Biochemist: The target is a protein annotated as Twin-arginine translocation pathway signal, from Pseudomonadota.

Target sequence: MNRRHFLGLALSTAAAPVLAKSPSERPRVLSLHHMHTDEKIAVTYRIGDRYQRAALGKLNHFFRDFRTDDVVAIDPQLFDILYDVKLRLGDPDATYQILSAYRSPRTNAMLRRTSRGVAKKSLHMTGQAVDVRFPDLSTRHLRDTAVALSRGGVGYYPRSNFVHLDTGTVRRWGA

Starting minibinder sequence: QRPMTPKELTKFYKKNFDLFFRVLDRLESQEDKDAFVALIMNIKFSRQDFIDFLKKHGLMDLLNQ

Computed backbone of the complex, before any changes:
Amino acid sequence: MNRRHFLGLALSTAAAPVLAKSPSERPRVLSLHHMHTDEKIAVTYRIGDRYQRAALGKLNHFFRDFRTDDVVAIDPQLFDILYDVKLRLGDPDATYQILSAYRSPRTNAMLRRTSRGVAKKSLHMTGQAVDVRFPDLSTRHLRDTAVALSRGGVGYYPRSNFVHLDTGTVRRWGA
Amino acid sequence: QRPMTPKELTKFYKKNFDLFFRVLDRLESQEDKDAFVALIMNIKFSRQDFIDFLKKHGLMDLLNQ
């Protein structure tokens, strides 16, 4: 069997995928590592404009309050923000380190006992926020990229080495 | 004393969440409350760290409830 015949067959069976996919058909993958539970996932959460229900369920579980095991539906637009940050960085396959996601009312109440100014009505409590970093990217660079998206709140926490992202009003704070 | 594994830590939180609030209620200063929350939120948190904190602040009686 000559090499040309075998390669031609492989190309004809994949001819449609050889061309660049339109944005409406492009799969969106999130790869995440939870720094408290040590859980790791990679899921295709969206294809074109359609969210993948099973993948959203896995993400909701991953984003649960690990202290109480409470699970809520995470705002799917939060996943879009996370993905679009990776696109703007030019690395759609990068793995986020997740430090905080959903906070149950009990967890938020405990954190509010500190002097750190934790909000009574945090967007972490409504499944609309996440605290993230990348191991190989400065937190300043991540913050700048997220701010440029103009798609929600961006909190800069350089001493704790993370950025807060949410689906609320466009705003920024920190540093 | 070695840190708890992630699964051990999750179980420890679920078992002791009410106790954490009782500790916070008994601590007299904001600095001590901040130190306690920083301790239990540390990924490398151990059971001995918790016991040592309670001993330092005279709170060992809370373990008998």
């Amino acid at each position: 069997m000559n090499r040309r015949h075998f390669l031609g067959l492989a190309l004809s069976t994949a001819a449609a995928p050889v061309l660049a996919k339109s944005p409406s058909e492009r799969p969106r993958v999130l790869s995440l590592h939870h720094m408290h539970t040590d859980e790791k996932i990679a899921v295709t959460y969206r294809i074109g404009d359609r969210y993948q229900r099973a993948a959203l369920g896995k993400l909701n579980h991953f984003f649960r309050d690990f202290r109480t095991d409470d699970v809520v539906a995470i705002d799917p637009q939060l996943f879009d923000i996370l993905y679009d940050v990776k696109l703007r960085l030019g690395d759609p396959d990068a793995t986020y380190q997740i430090l905080s996601a959903y906070r149950s009312p009990r967890t938020n109440a405990m954190l509010r006992r500190t002097s750190r100014g934790v909000a009574k009505k945090s967007l972490h409590m409504t499944g609309q926020a996440v605290d993230v970093r990348f191991p190989d990217l400065s937190t300043r660079h991540l913050r700048d990229t997220a701010v440029a998206l103009s798609r929600g709140g961006v909190g800069y926490y350089p001493r704790s080495n993370f950025v807060h992202l949410d689906t609320g009003t466009v705003r920024r704070w920190g540093a | 004393q070695r840190p708890m594994t992630p699964k051990e830590l999750t179980k420890f939180y679920k078992k002791n969440f009410d106790l954490f609030f009782r500790v916070l209620d008994r601590l007299e200063s904001q600095e001590d409350k901040d130190a306690f929350v920083a301790l239990i939120m540390n990924i490398k948190f151990s059971r001995q760290d918790f016991i040592d904190f309670l001993k330092k602040h005279g709170l060992m009686d809370l373990l008998n409830q």

Structural biologist: The structures and all effects on binding come from computational prediction, and none is measured.

Biochemist: With the starting binder as the reference, what does D18P in helix 1 do?

Structural biologist: It is predicted to impair binding. D18 forms a salt bridge with the target's R106, while proline has no lasting partner. Proline also lacks the backbone amide hydrogen that a helix uses, so the cost may lie more in a disturbed helix than in the missing charge.

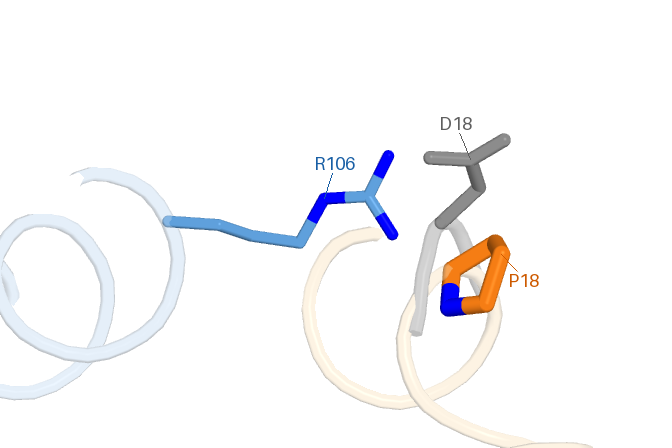
D18P, with the old side chain in gray, the new one in orange and the target's R106 in blue. Only one of the repeated predictions is pictured each time, with dashes for its possible hydrogen bonds; the text follows the consensus of the predictions, so the two can differ.

Biochemist: What about F17L, next door?

Structural biologist: Predicted binding stays about the same, so the reference stands. The phenylalanine lies against target residues R67, R106, T107 and M110, whereas leucine keeps only R106. Apparently the ring is dispensable despite its reach.

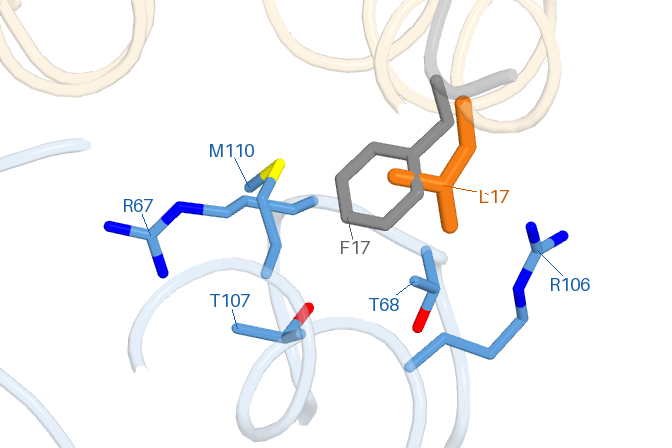
F17L with target residues R67, R106, T107 and M110.

Biochemist: And F20E, further along helix 1?

Structural biologist: That brings a large predicted loss. F20 rests on the target's M110, and the mutant cannot be placed reliably on the target. A carboxylate is probably a poor neighbor for that nonpolar side chain.

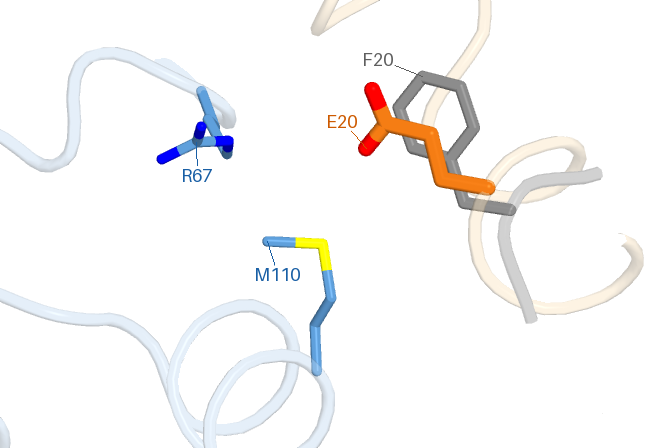
F20E beside the target's R67 and M110.

Biochemist: How does D25Y, in the same helix, fare?

Structural biologist: It is expected to be a much weaker binder. D25 pairs with the positive charge of the target's R113, and with tyrosine no trustworthy complex emerges. Either the lost salt bridge or the added bulk could be responsible.

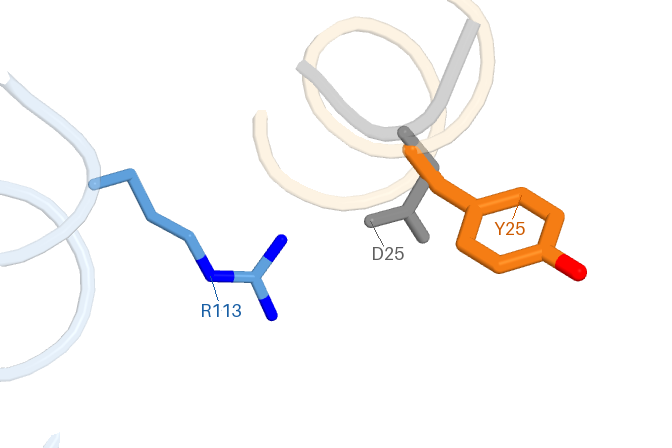
D25Y beside the target's R113.

Biochemist: What happens with D34Y in helix 2?

Structural biologist: Predicted binding falls sharply, and the binder's position becomes uncertain. D34 sits against the target's T114 and S115, hydrogen bonding to both the backbone and side chain of S115. A large ring probably cannot reproduce that close polar fit to the loop.

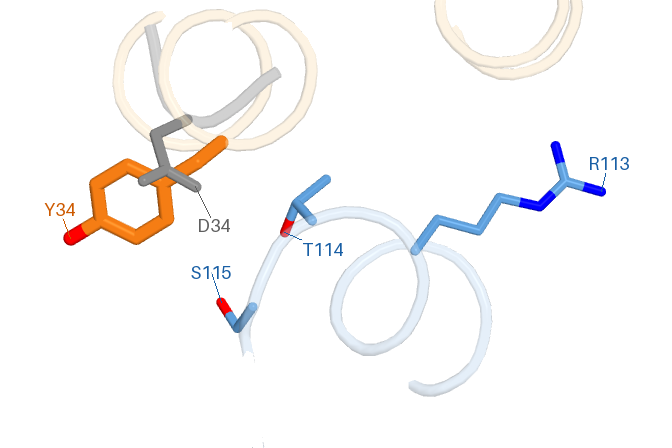
D34Y with target residues R113, T114 and S115.

Biochemist: Back in helix 1, what about K14Q?

Structural biologist: There is little predicted change, and the reference keeps lysine. Its salt bridge to the target's D69 gives way to glancing contacts with R67, T68 and D69, suggesting that this charge pair contributes little.

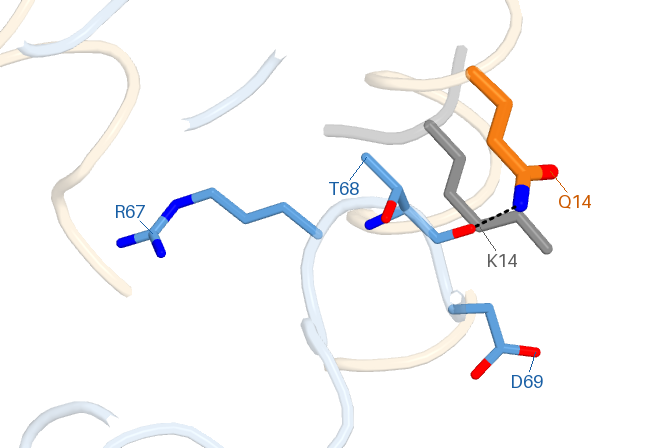
K14Q near the target's R67, T68 and D69.

Biochemist: And D34K in helix 2?

Structural biologist: It is predicted to impair binding severely, with no dependable arrangement of the complex. Lysine is longer than aspartate and cannot accept hydrogen bonds as the carboxylate does. Together with the tyrosine result, this suggests that the target's S115 prefers a short acceptor.

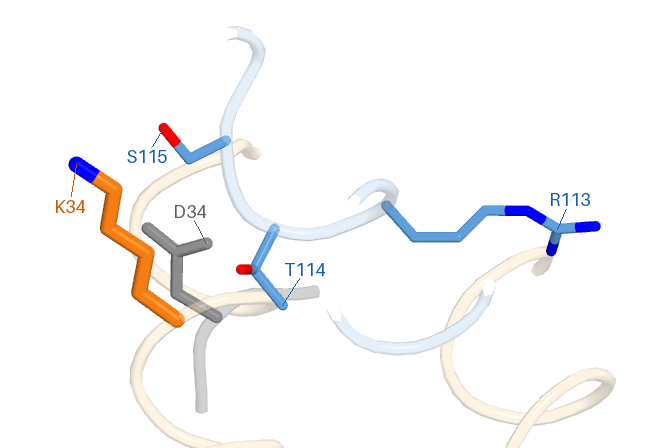
D34K with target residues R113, T114 and S115.

Biochemist: What does the neighboring K33Q do?

Structural biologist: It leaves expected binding essentially unchanged and is not kept. Both side chains only graze the target's R113. The binder's L24 gains a backbone hydrogen bond to that arginine, without evident benefit.

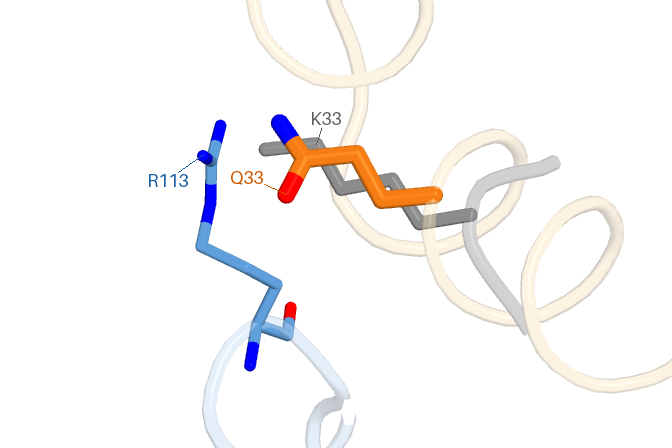
K33Q beside the target's R113.

Biochemist: How about K14N/F17D in helix 1?

Structural biologist: The pair gives a large predicted loss and no reliable complex. It removes both the salt bridge to the target's D69 and the ring lying between R67, R106, T107 and M110. Since K14Q is tolerated, I suspect the new charge at 17, but neither mutation is tested alone.

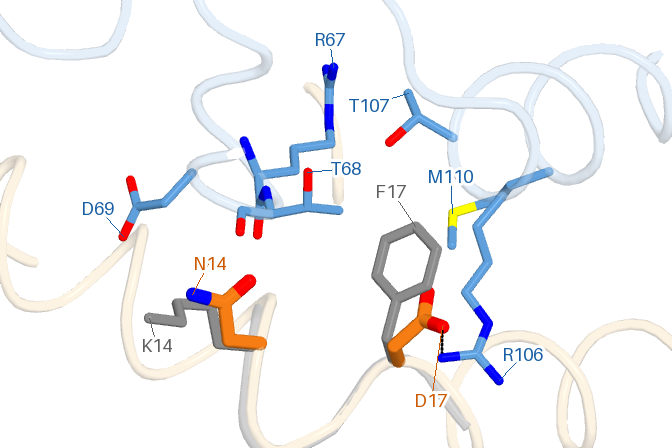
K14N/F17D with target residues R67, D69, R106 and M110.

Biochemist: And T10S, earlier in that helix?

Structural biologist: Predicted binding is level with the reference, which stays. Threonine brushes the target's F66, R67 and D69, while serine hydrogen bonds to the F66 backbone. That bond alone seems insufficient to matter.

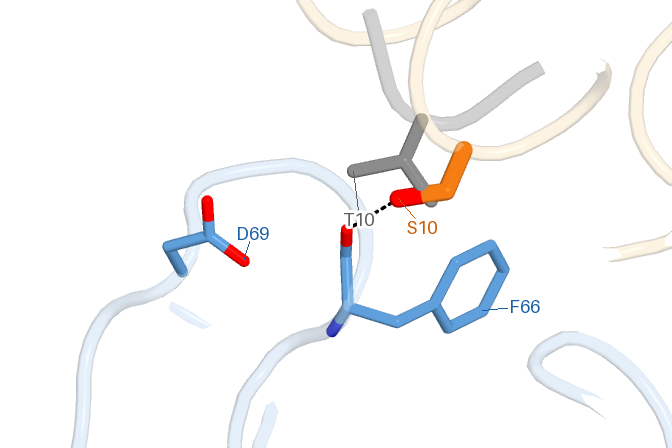
T10S near the target's F66 and D69.

Biochemist: What comes of F17Y/D18L?

Structural biologist: It is expected to bind about as well, and is not carried forward. Tyrosine retains the target's R106 and M110, while leucine gives up the R106 salt bridge. Binder residues T10, Y13 and K14 now engage the target's T68, as contacts with T37 and F66 and the D69 salt bridge disappear. These changes may offset each other, and D18 appears replaceable.

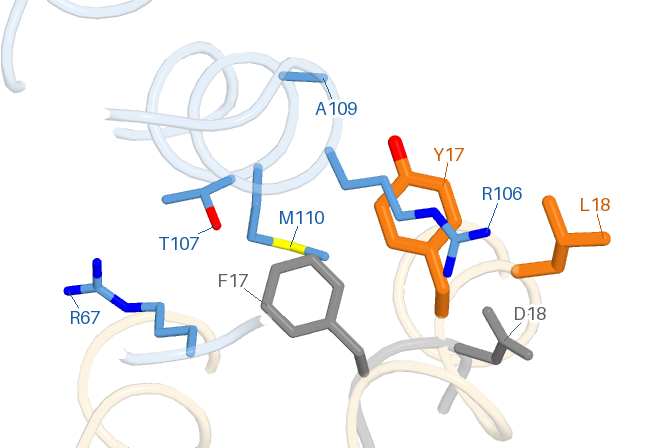
F17Y/D18L with target residues R67, R106, T107 and M110.

Biochemist: What about F17M?

Structural biologist: It is predicted to improve binding and becomes the reference. Of the ring's partners on the target, methionine keeps only M110, so the contacts do not explain the gain. Perhaps a flexible nonpolar chain settles more easily here.

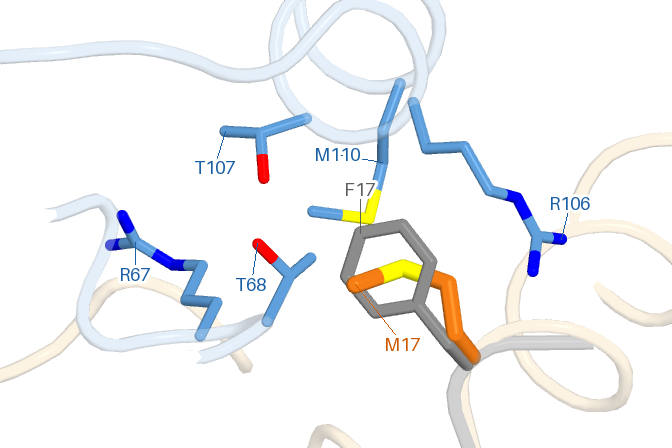
F17M with target residues R67, R106, T107 and M110.

Biochemist: And T10N on that background?

Structural biologist: This mutant is expected to be a stronger binder, and the reference now carries T10N/F17M. With M17 present, threonine already hydrogen bonds to the backbone of the target's F66. Asparagine preserves that bond and adds one to D69, so its amide plausibly helps by bridging the loop.

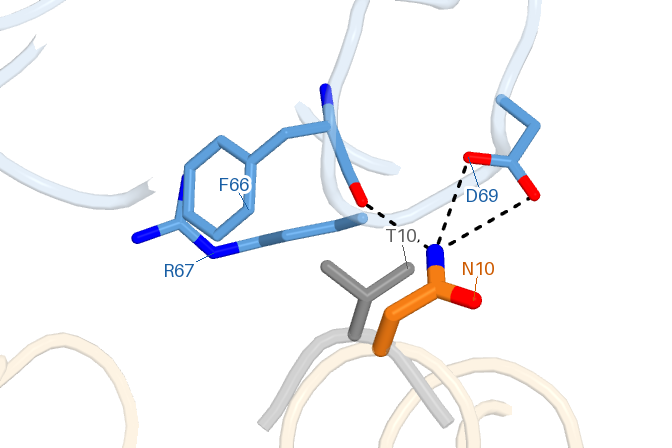
T10N near the target's F66, R67 and D69.

Biochemist: What does Y13N/V37L do, with a mutation in each helix?

Structural biologist: The result is a predicted loss. Y13 lies against the target's R67 and hydrogen bonds to it, whereas asparagine hardly reaches it, and the binder's N10 loses its hydrogen bonds too. Leucine at 37 adds the target's M110 and R113 to the existing T114 contact. Removing the tyrosine seems the likelier cause, though the pair cannot establish that.

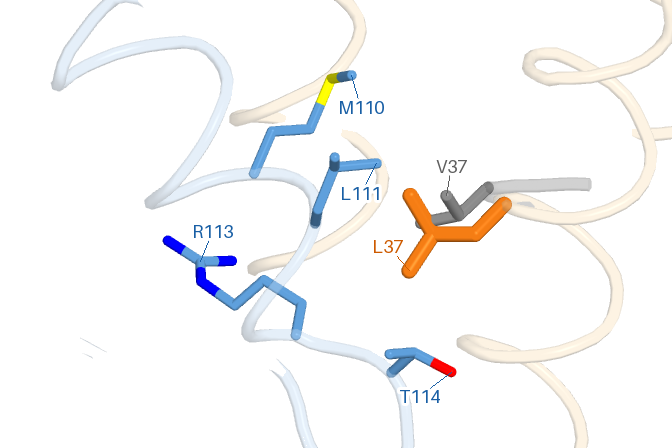
V37L with target residues M110, L111, R113 and T114.

Biochemist: How does M41D in helix 2 fare?

Structural biologist: It is expected to be a weaker binder. Methionine nestles against the target's R67, M110 and L111. Aspartate instead makes salt bridges with R67 and R116 and a backbone hydrogen bond to H36, while the binder's M17 loses the target's M110. The new polar contacts apparently fail to repay the lost nonpolar packing.

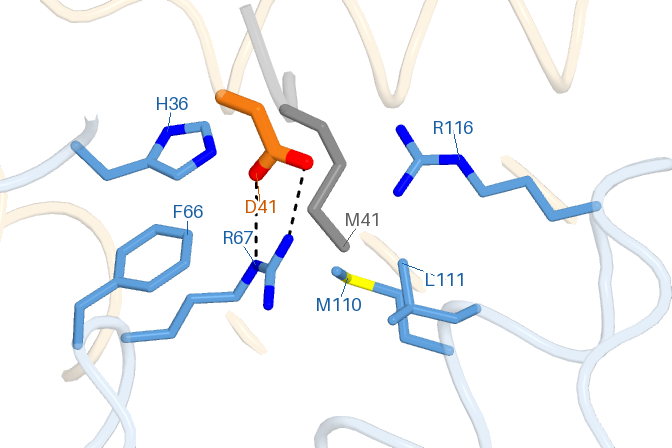
M41D with target residues H36, R67, M110, L111 and R116.

Biochemist: And V37I/M41F, both in helix 2?

Structural biologist: Together they give a predicted gain, and both enter the reference. Isoleucine keeps the target's T114 and adds R113. Phenylalanine keeps R67, M110 and L111 and adds T107, although the binder's I40 no longer meets M110. Larger nonpolar groups may fill this surface better, but neither mutation can take the credit alone.

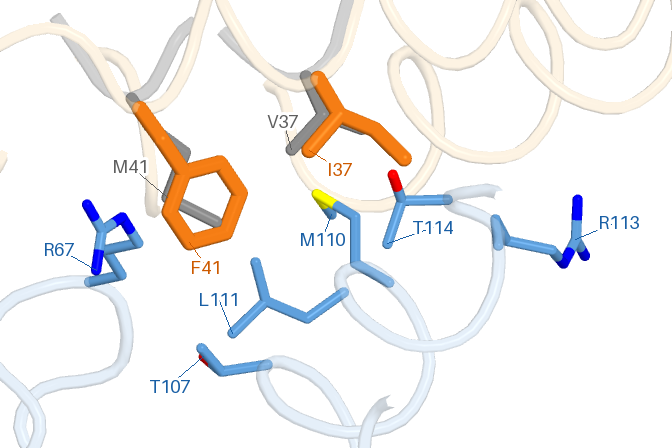
V37I/M41F with target residues R67, T107, M110, L111, R113 and T114.

Biochemist: What about I43L, in the loop after helix 2?

Structural biologist: Predicted binding hardly moves, so isoleucine stays. Leucine keeps the contact with the target's H36 and also reaches M35, suggesting that either shape fits.

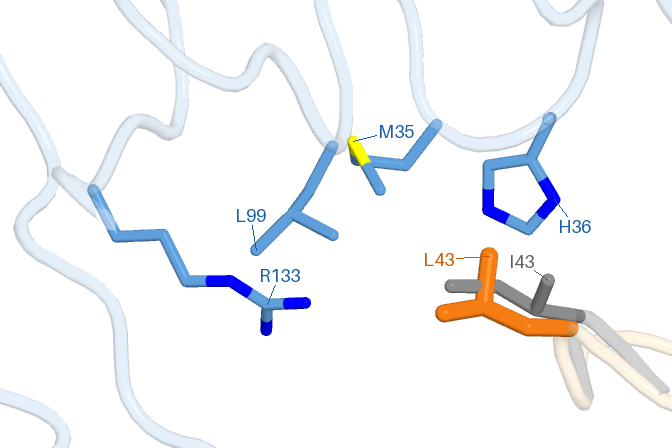
I43L near the target's M35, H36, L99 and R133.

Biochemist: What happens with F21L/N42F, in helix 1 and that loop?

Structural biologist: It is predicted to impair binding greatly, leaving no convincing placement. F21 covers the target's R106, A109 and M110, while N42 only skims H36. Shrinking F21 may weaken packing against the target's helix, but a bulky ring at 42 could also interfere.

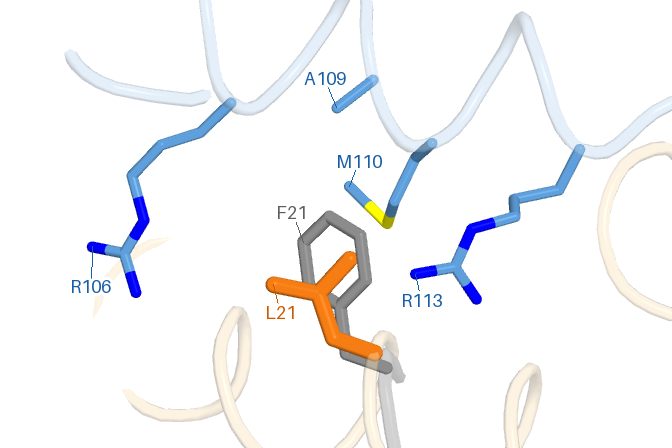
F21L with target residues R106, A109, M110 and R113.

Biochemist: And Y13L in helix 1?

Structural biologist: A far weaker binder is expected. Leucine still meets the target's F66 and R67, as tyrosine does. Elsewhere, the binder's K14 gains a backbone hydrogen bond with R67, and F41 loses the target's T107. These small shifts do not account for so large a loss, though an aromatic face may suit phenylalanine and arginine neighbors especially well.

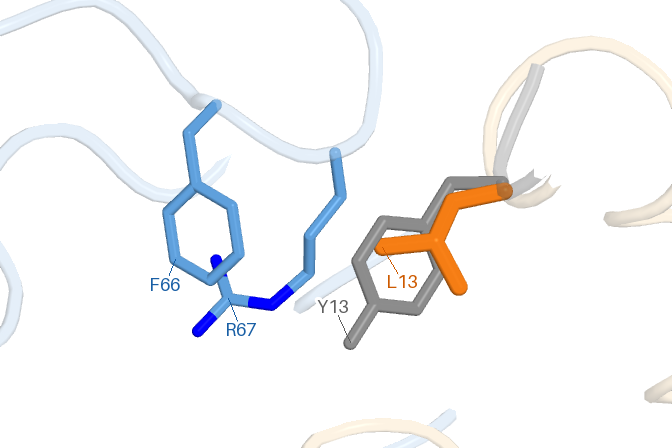
Y13L beside the target's F66 and R67.

Biochemist: Which design comes out best overall?

Structural biologist: The T10N/F17M/V37I/M41F mutant, which is predicted to bind far better than the starting design and has a confidently modelled interface.

Its sequence: QRPMTPKELNKFYKKNMDLFFRVLDRLESQEDKDAFIALIFNIKFSRQDFIDFLKKHGLMDLLNQ

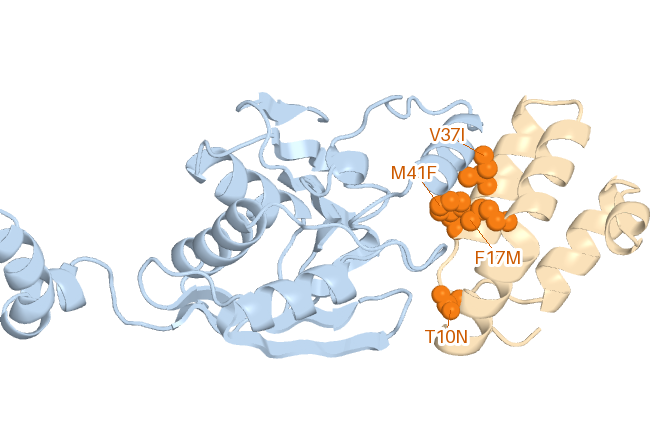
The final complex, with the target pale blue, the binder pale orange and the T10N/F17M/V37I/M41F side chains as orange spheres.

Biochemist: So what does this target want from a binder?

Structural biologist: The predictions favor nonpolar packing around the target's M110 and its neighbors, supplied by the binder's F20 and F21, a flexible methionine at 17, and the I37 and F41 pair. Against the target loop from F66 to D69, they favor an aromatic residue at binder position 13 and a hydrogen bonding amide at 10. They also favor keeping the binder's short, acidic D25 and D34, facing the target's R113 and S115 respectively.

Binder positions 14, 33 and 43 tolerate the mild single substitutions tried. The predictions argue against proline at 18, acidic residues at 20, 41 and probably 17, tyrosine at 25, bulky or positive residues at 34, and giving up the ring at 13. Matching the local chemistry appears to matter more than simply adding contacts.